# A nanobody meets a DUF4440 protein

The target, a DUF4440 domain-containing protein from Alphaproteobacteria: MIHRIWLFTIFALMMAAAPAFSQQGTKGEIKAEMIAEVARSAEAWNKGDIRGFMHSYWNNDRLRFASGNTVTRGWDSTLQRYLAAYGETKDSMGVLRFTDLEATVLSDEAGIVFGRFHLERKGGRSEGLFTLTMKRFGKDWRILSDHTSAAP

The starting binder, a 124-residue nanobody: QVQLQESGGGLVQAGGSLRLSCTVSGRTFSNYAMGWFRQAAGKGREFVAAMRSSTGKTYHTDSVKGRFTISKDSAKNTMYLQMNSLKPEDTAVYYCAHMDLNGIGIFGEGGLNWGQGTQVTVSS

Structure prediction before any mutation:
Amino acid sequence: MIHRIWLFTIFALMMAAAPAFSQQGTKGEIKAEMIAEVARSAEAWNKGDIRGFMHSYWNNDRLRFASGNTVTRGWDSTLQRYLAAYGETKDSMGVLRFTDLEATVLSDEAGIVFGRFHLERKGGRSEGLFTLTMKRFGKDWRILSDHTSAAP
Amino acid sequence: QVQLQESGGGLVQAGGSLRLSCTVSGRTFSNYAMGWFRQAAGKGREFVAAMRSSTGKTYHTDSVKGRFTISKDSAKNTMYLQMNSLKPEDTAVYYCAHMDLNGIGIFGEGGLNWGQGTQVTVSS
């Protein structure tokens, strides 16, 4: 009986040692949450679900989407531009992949995700760089601003 | 190689209507979208409306939905933007755009060809 109590105490102390990394793990957790939301958007795209892709974006008239020499403002307008360019089927949207994702924590509720997109469609491949400004709304991260450039 | 020529701009009172035309020449592809962007003084070009060639479906930014209608006359190689119930905030240079849907980026950046623009001014 005494040996079993000591073993549980030692195990509990070993589990308690994990909180010593909570501050660094908290920043690491925030980075992982932002990256996971960005990755989820590509998963939705690859199912042909453009509205699911758009769910990662802040559903507000102040959303900003900048690309090349154009700016689109608002969630609904951005969706309409995406529908015009890519359609809303798996075949028309192609396969999207993100690489080189880098998350920067600005606060417990704000951060930046930088990365590279790769899009493969029947007409060819394209790639480019993006910078996303993100904010937490409750438990959910959303993109407030997206600046994307496409490679030539 | 796609060339675009806009026409139909002008001065109109608030509540009025205009129809913009965009005539297309040069080689076009079977997988494209055509549409309209606008640029108000001191601002960037903003998406207004588009139509996909393959489906004929139309897409409009919320601020013009129900007021602006995009259409095409394939026999004339011409796209139209019918603008009704015009407001002073619709004042801008309107650009016709041709989007090659092959090889465009995730956000429609690549493959855009532009016309010269046509001024629309809506007075109060």

The site combines a helical face of the target, from Asp76 to Tyr86, with strands bearing Ser67, Val71, Phe117 and Arg121. The nanobody meets it with its framework and two binding loops, CDR2 and CDR3. Numbering is sequential along each chain, without an antibody scheme.

All structures and binding effects here are computed, not measured. Mutations are always in the binder, and each variant is compared with the reference, the best design so far.

## CDR3 and the target's helix and strands

Problem: Phe107 in CDR3 rests against target Phe65 and Tyr82, and its backbone hydrogen-bonds to Tyr86. Would p.Phe107Gly make the binder better?

Solution: Probably not; it looks unchanged, and the reference stays. Glycine only grazes the site, and binder Glu46 and Lys57 lose their salt bridges. The contacts do not explain why these losses cost so little.

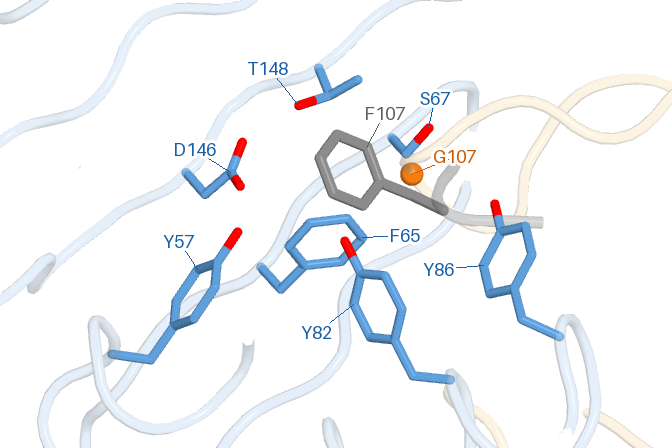
p.Phe107Gly near target Phe65, Tyr82 and Tyr86, with the old side chain gray, the new one orange and target residues blue. The close-ups each come from a single predicted structure, whose polar contacts are dashed; the text counts only contacts that most of the models share.

Problem: Ala33 in CDR1 grazes target Ala84, and Tyr59 in CDR2 covers Gln80, Leu83 and Ala84. Ile104 in CDR3 contacts Ala85, Tyr86 and Ser126. Which way do p.Ala33Pro, p.Tyr59Gly and p.Ile104Met shift predicted affinity?

Solution: Downward. Pro33 gains packing on target Ala84 and Ala85, but Gly59 scarcely reaches Gln80, and Met104 has only a backbone hydrogen bond to Tyr86. Lost packing may outweigh the gain, though no single mutation can be blamed.

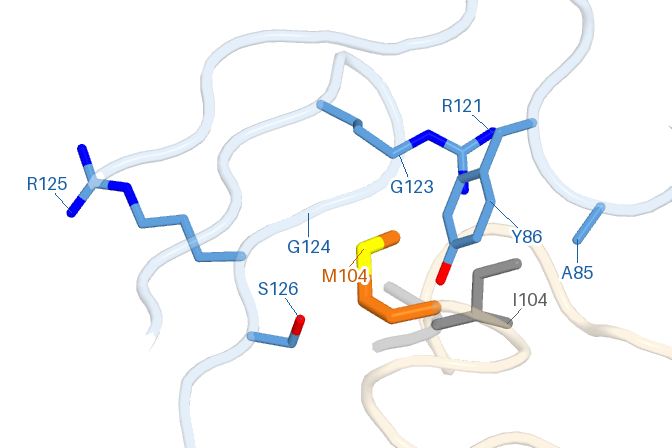
p.Ile104Met near target Ala85, Tyr86 and Ser126.

Problem: Glu109 in CDR3 hydrogen-bonds to target Ser67 and the backbones of Gly68 and Ala150, and also touches Ser149. Is p.Glu109Asp expected to enhance affinity, reduce it or be neutral?

Solution: It is predicted to enhance affinity and becomes the reference. Asp109 keeps only the packing and hydrogen bond with target Ser67, so added contacts cannot be the reason. Perhaps a shorter acid fits this strand edge with less strain.

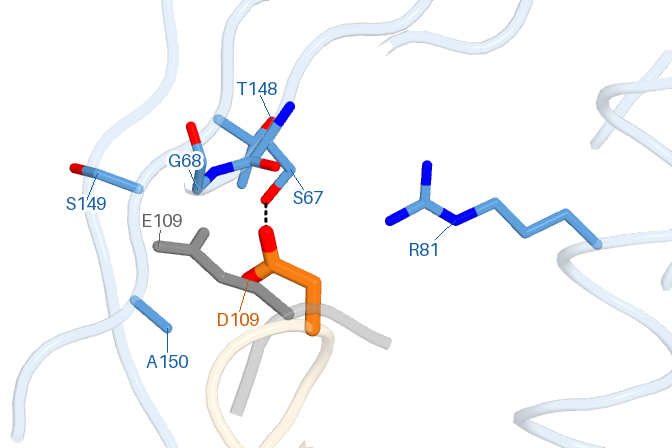
p.Glu109Asp near target Ser67, Gly68 and Ala150.

Problem: Binder Tyr59 lies on the target helix, Gly108 brushes target Ser126, and Asp109 bonds to Ser67. Is a variant with p.Tyr59Val, p.Gly108Tyr and p.Asp109Gln a stronger binder?

Solution: No, it is predicted to be far weaker, and no reliable complex emerges. Losing a ring, crowding a glycine position and removing a charge could each contribute.

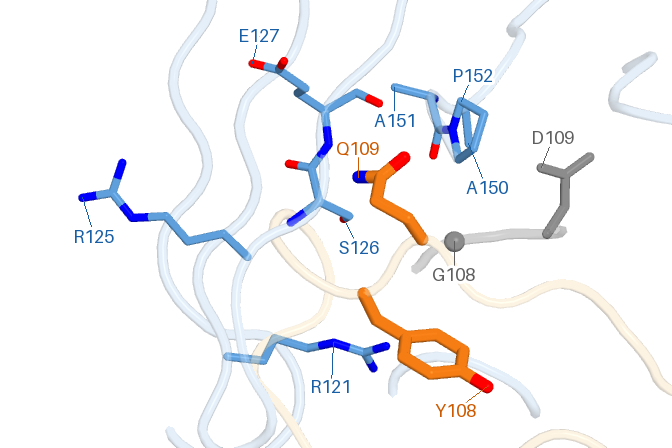
p.Asp109Gln and p.Gly108Tyr laid onto the reference pose, near target Arg125, Ser126 and Ala150.

Problem: In the reference, Ser54 in CDR2 and Gly105 and Ile106 in CDR3 make no lasting target contact. What do p.Ser54Asp, p.Gly105Phe and p.Ile106Phe do to predicted affinity?

Solution: They raise it, and all three are carried into the new reference. Phe105 settles against target Tyr86 and Arg121, and Phe106 against Phe117 and Ala150. Neighboring Phe107 gains packing on Tyr82 and Tyr86 and a backbone bond to Ser67, while Asp54 has no steady partner. The rings plausibly bury exposed aromatic surface, but the credit belongs to the set.

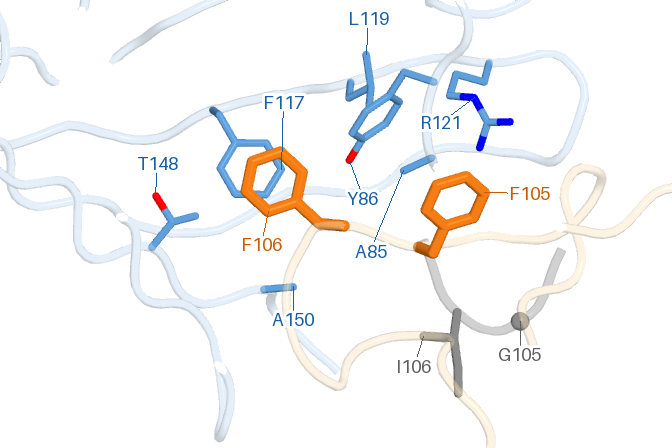
p.Ile106Phe and p.Gly105Phe near target Tyr86, Phe117 and Arg121, with the old binder laid onto the new pose.

## Around target Arg121 and Glu88

Problem: Leu101 in CDR3 hydrogen-bonds through its backbone to target Arg121. Would p.Leu101His make the binder better?

Solution: Probably not; it looks much worse, with no dependable binding pose. Histidine offers the same backbone, so leucine's nonpolar side chain may be what holds the loop in position.

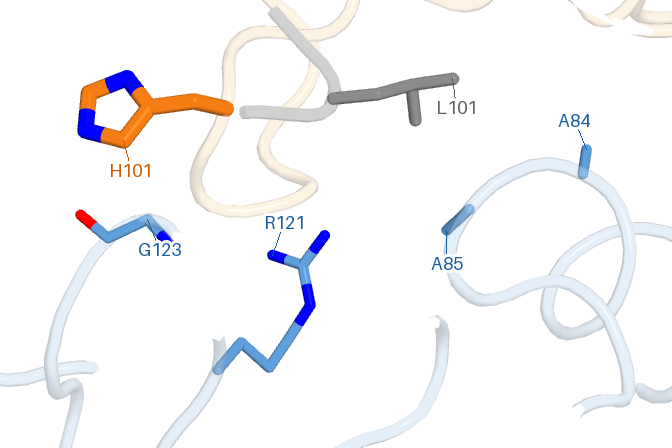
p.Leu101His laid onto the reference pose, near target Ala85 and Arg121.

Problem: Lys57 in CDR2 forms a salt bridge with target Glu88. In which direction does p.Lys57Asn move predicted affinity?

Solution: Neither; affinity is likely about the same, and Lys57 stays. Asn57 finds no regular partner, and binder Asp109 loses its contact with target Gly68. The bridge may add little because water competes for exposed charges.

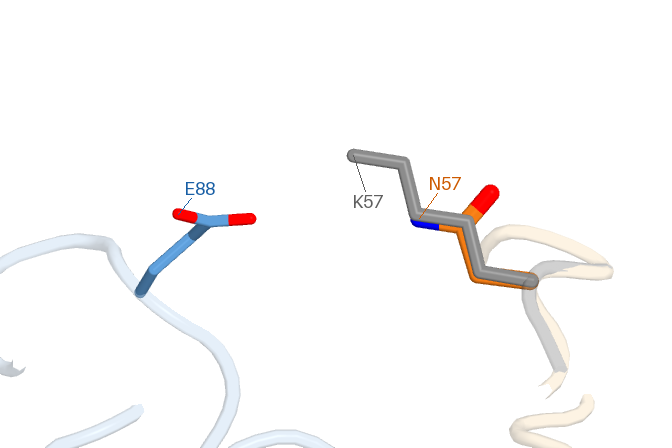
p.Lys57Asn near target Glu88.

Problem: Gly103 in CDR3 lightly touches target Arg121 and Gly123. How would you classify p.Gly103Val: enhancing, reducing or neutral?

Solution: Affinity-reducing, by prediction. Val103 only skims target Arg121. Binder Leu101 gains packing on Ala85, but Phe105 comes off Tyr86 and Arg121, and Phe107 off Tyr86. A branched side chain may distort a turn that glycine makes easily.

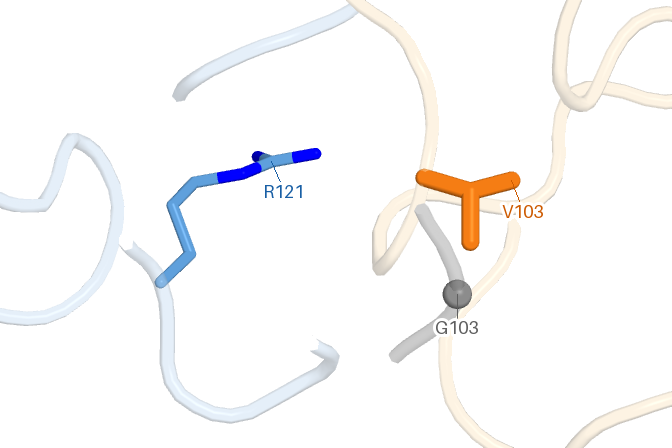
p.Gly103Val near target Arg121.

Problem: The same Gly103, beside target Arg121 and Gly123, now receives a large ring. Does p.Gly103Trp give a stronger binder than the reference?

Solution: No, a weaker one is predicted. Trp103 hardly meets target Gly123. Binder Ile104 trades Gly124 for Ala85, Phe105 loses Arg121 while gaining a backbone bond to Tyr86, and Glu46 loses its salt bridge to Arg73. Again, the side chain seems to rearrange the loop while burying little itself.

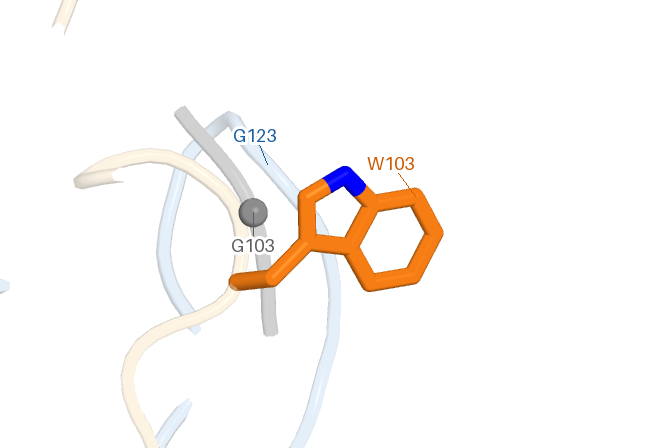
p.Gly103Trp near target Gly123.

## CDR2 and CDR3 at the end of the helix

Problem: Arg52 in CDR2 packs against target Ala84 and hydrogen-bonds to the backbones of Ala84 and Ala85. In CDR3, Asn102 grazes Gly123 and Phe105 lies on Tyr86 and Arg121. What do p.Arg52Val, p.Asn102Gln and p.Phe105Tyr do to affinity?

Solution: They are predicted to lower it sharply, leaving no trustworthy pose. Valine cannot replace arginine's side-chain hydrogen bonds, a plausible cause that this combination does not isolate.

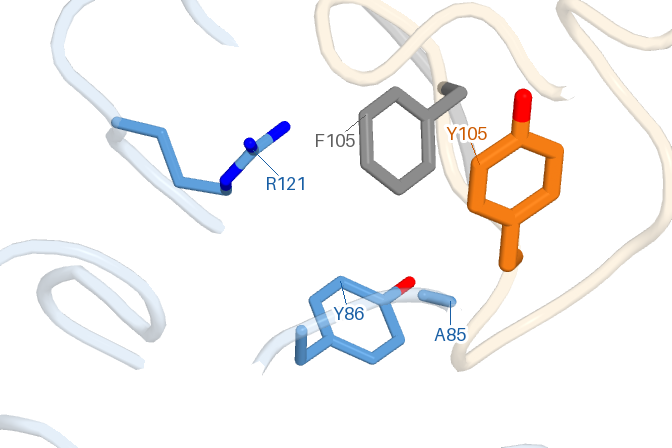
p.Phe105Tyr laid onto the reference pose, near target Ala85, Tyr86 and Arg121.

Problem: Binder Leu101, Gly103 and Phe105 all meet target Arg121, and Phe105 also covers Tyr86. Would p.Leu101Ile, p.Gly103Gln and p.Phe105Trp improve the binder?

Solution: Probably not; it looks worse. Ile101 preserves the backbone bond, Gln103 remains peripheral, and Trp105 adds target Ala85 and a backbone bond to Ser126. The Glu46 bridge to target Arg73 disappears. Losing Gly103 may offset the extra contacts, although the mutations are not separated.

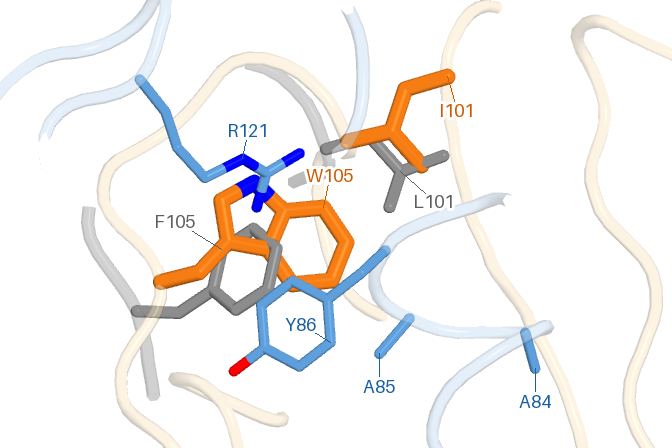
p.Phe105Trp and p.Leu101Ile near target Ala85, Tyr86 and Arg121.

Problem: Binder Arg52 bonds to the target backbone at Ala84 and Ala85. Which way does p.Arg52Ile alone shift predicted affinity?

Solution: Steeply downward, and the complex cannot be placed with confidence. Carbonyls at a helix end lack partners within the helix. Arginine probably caps them, which a hydrocarbon side chain cannot do.

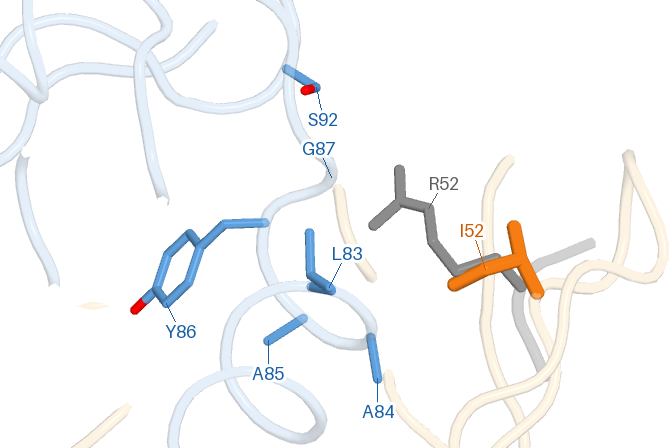
p.Arg52Ile laid onto the reference pose, near target Ala84 and Ala85.

Problem: Binder Tyr59 covers the helix, and Ile104 rests on target Gly124 and Ser126. Phe107 contacts Tyr82, Tyr86 and Ser67. Are p.Tyr59His, p.Ile104His and p.Phe107Val together enhancing, reducing or neutral?

Solution: Strongly affinity-reducing in the prediction, with no convincing pose. Three packing residues become smaller or more polar at once, so their shares in the loss are unknown.

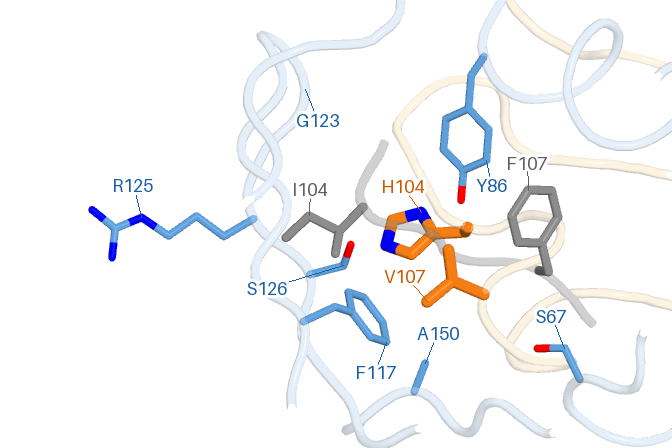
p.Phe107Val and p.Ile104His near target Ser67, Tyr86 and Ser126.

## The strand edge and the helical face

Problem: Binder Arg52 sits at the helix end, Asn102 brushes target Gly123, and Asp109 leans on Gly68. Do p.Arg52Leu, p.Asn102His and p.Asp109Met make a stronger binder?

Solution: No, it is modelled as far weaker, and its placement is unresolved. Losing Arg52 could suffice, as the isoleucine variant suggests, so little is learned about the other two positions.

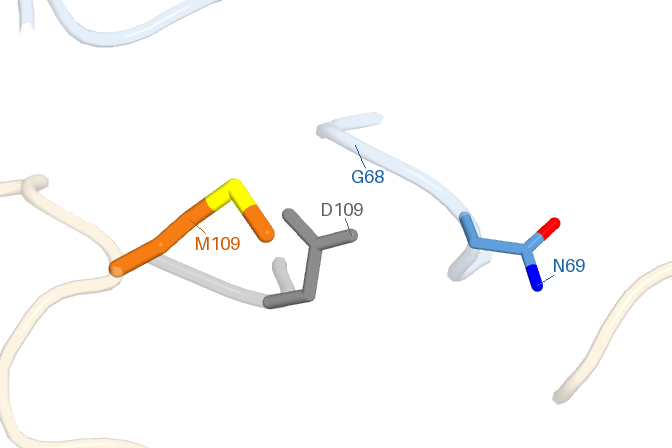
p.Asp109Met laid onto the reference pose, near target Gly68 and Asn69.

Problem: Asp109 in CDR3 lies against target Gly68. What does p.Asp109Tyr do to expected affinity?

Solution: It lowers it. Tyr109 packs against target Ser67 instead. Since glutamate also trails aspartate in an earlier background, this spot may prefer a compact side chain.

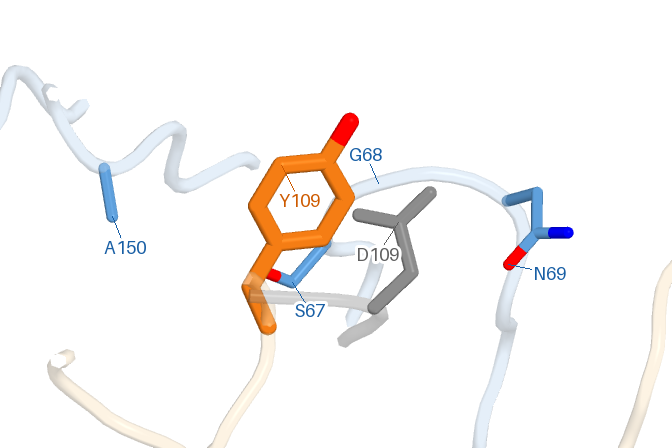
p.Asp109Tyr near target Ser67, Gly68 and Asn69.

Problem: Tyr59 in CDR2 spans target Gln80, Leu83 and Ala84. Would p.Tyr59Leu make the binder better?

Solution: Probably not; it looks far worse, and no credible pose remains. Hydrophobicity alone seems insufficient, and tyrosine's broad ring may be needed to cover the helix. The combinations containing glycine, valine or histidine here fit that reading.

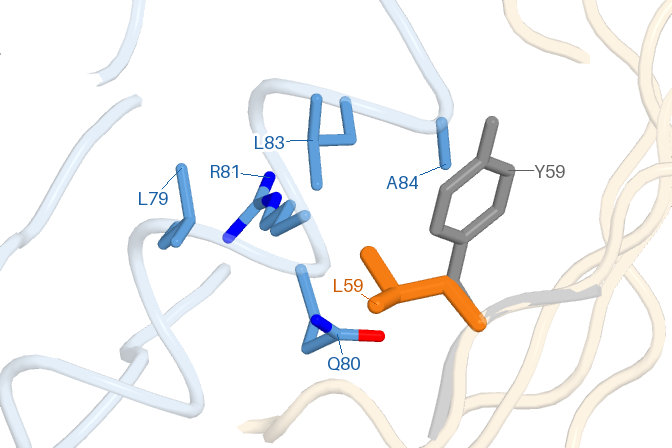
p.Tyr59Leu laid onto the reference pose, near target Gln80, Leu83 and Ala84.

Problem: Binder Leu101 makes its backbone bond to target Arg121. In which direction does p.Leu101Gln move predicted affinity?

Solution: Far downward. The binder shifts, leaving Gln101 only fleeting contact with target Gly123. Framework Phe37, Arg45 and Glu46 lose contacts with Arg81, Thr70 and Arg73, respectively. As with histidine, a polar replacement may unsettle the loop, whereas isoleucine preserves the bond.

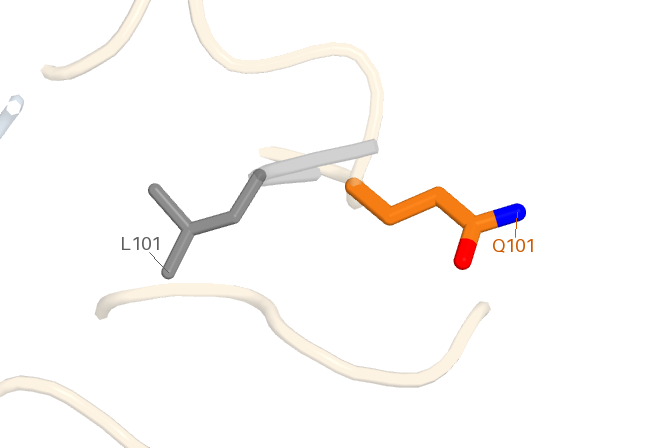
p.Leu101Gln with the old binder laid onto the new pose, where no target residue is close enough to be drawn.

## What the target wants

The best design carries p.Ser54Asp, p.Gly105Phe, p.Ile106Phe and p.Glu109Asp. It is predicted to bind far better than the start, with moderate confidence in its interface.

Its sequence: QVQLQESGGGLVQAGGSLRLSCTVSGRTFSNYAMGWFRQAAGKGREFVAAMRSDTGKTYHTDSVKGRFTISKDSAKNTMYLQMNSLKPEDTAVYYCAHMDLNGIFFFGDGGLNWGQGTQVTVSS

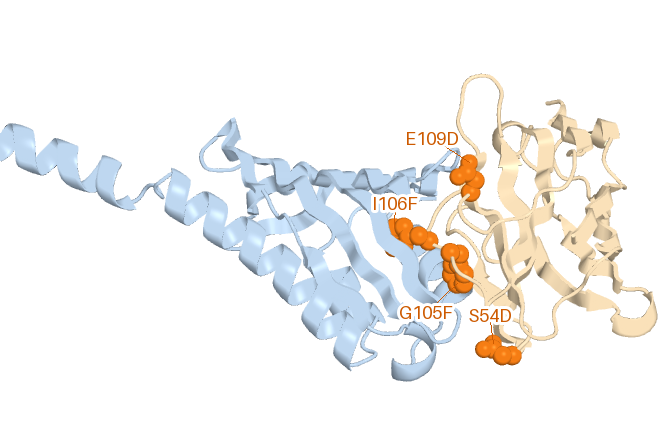
The whole final complex, with the target pale blue, the binder pale orange and the side chains that differ from the start as orange spheres.

On the target helix, the predictions favor binder Arg52 to bond with the backbone at Ala84 and Ala85, and Tyr59 to cover Gln80, Leu83 and Ala84. In CDR3 they favor nonpolar Leu101, flexible Gly103 and compact Asp109. Phe105 and Phe106, supported only jointly with Asp54, cover target Tyr86, Arg121 and Phe117. Framework Phe37, Arg45, Glu46 and Phe47 also contact the target but are untested.

The Lys57 salt bridge appears dispensable, as does the Phe107 ring in the starting design. The predictions argue against aliphatic replacements at 52 or 59, polar residues at 101, added side chains at 103 and bulk at 109.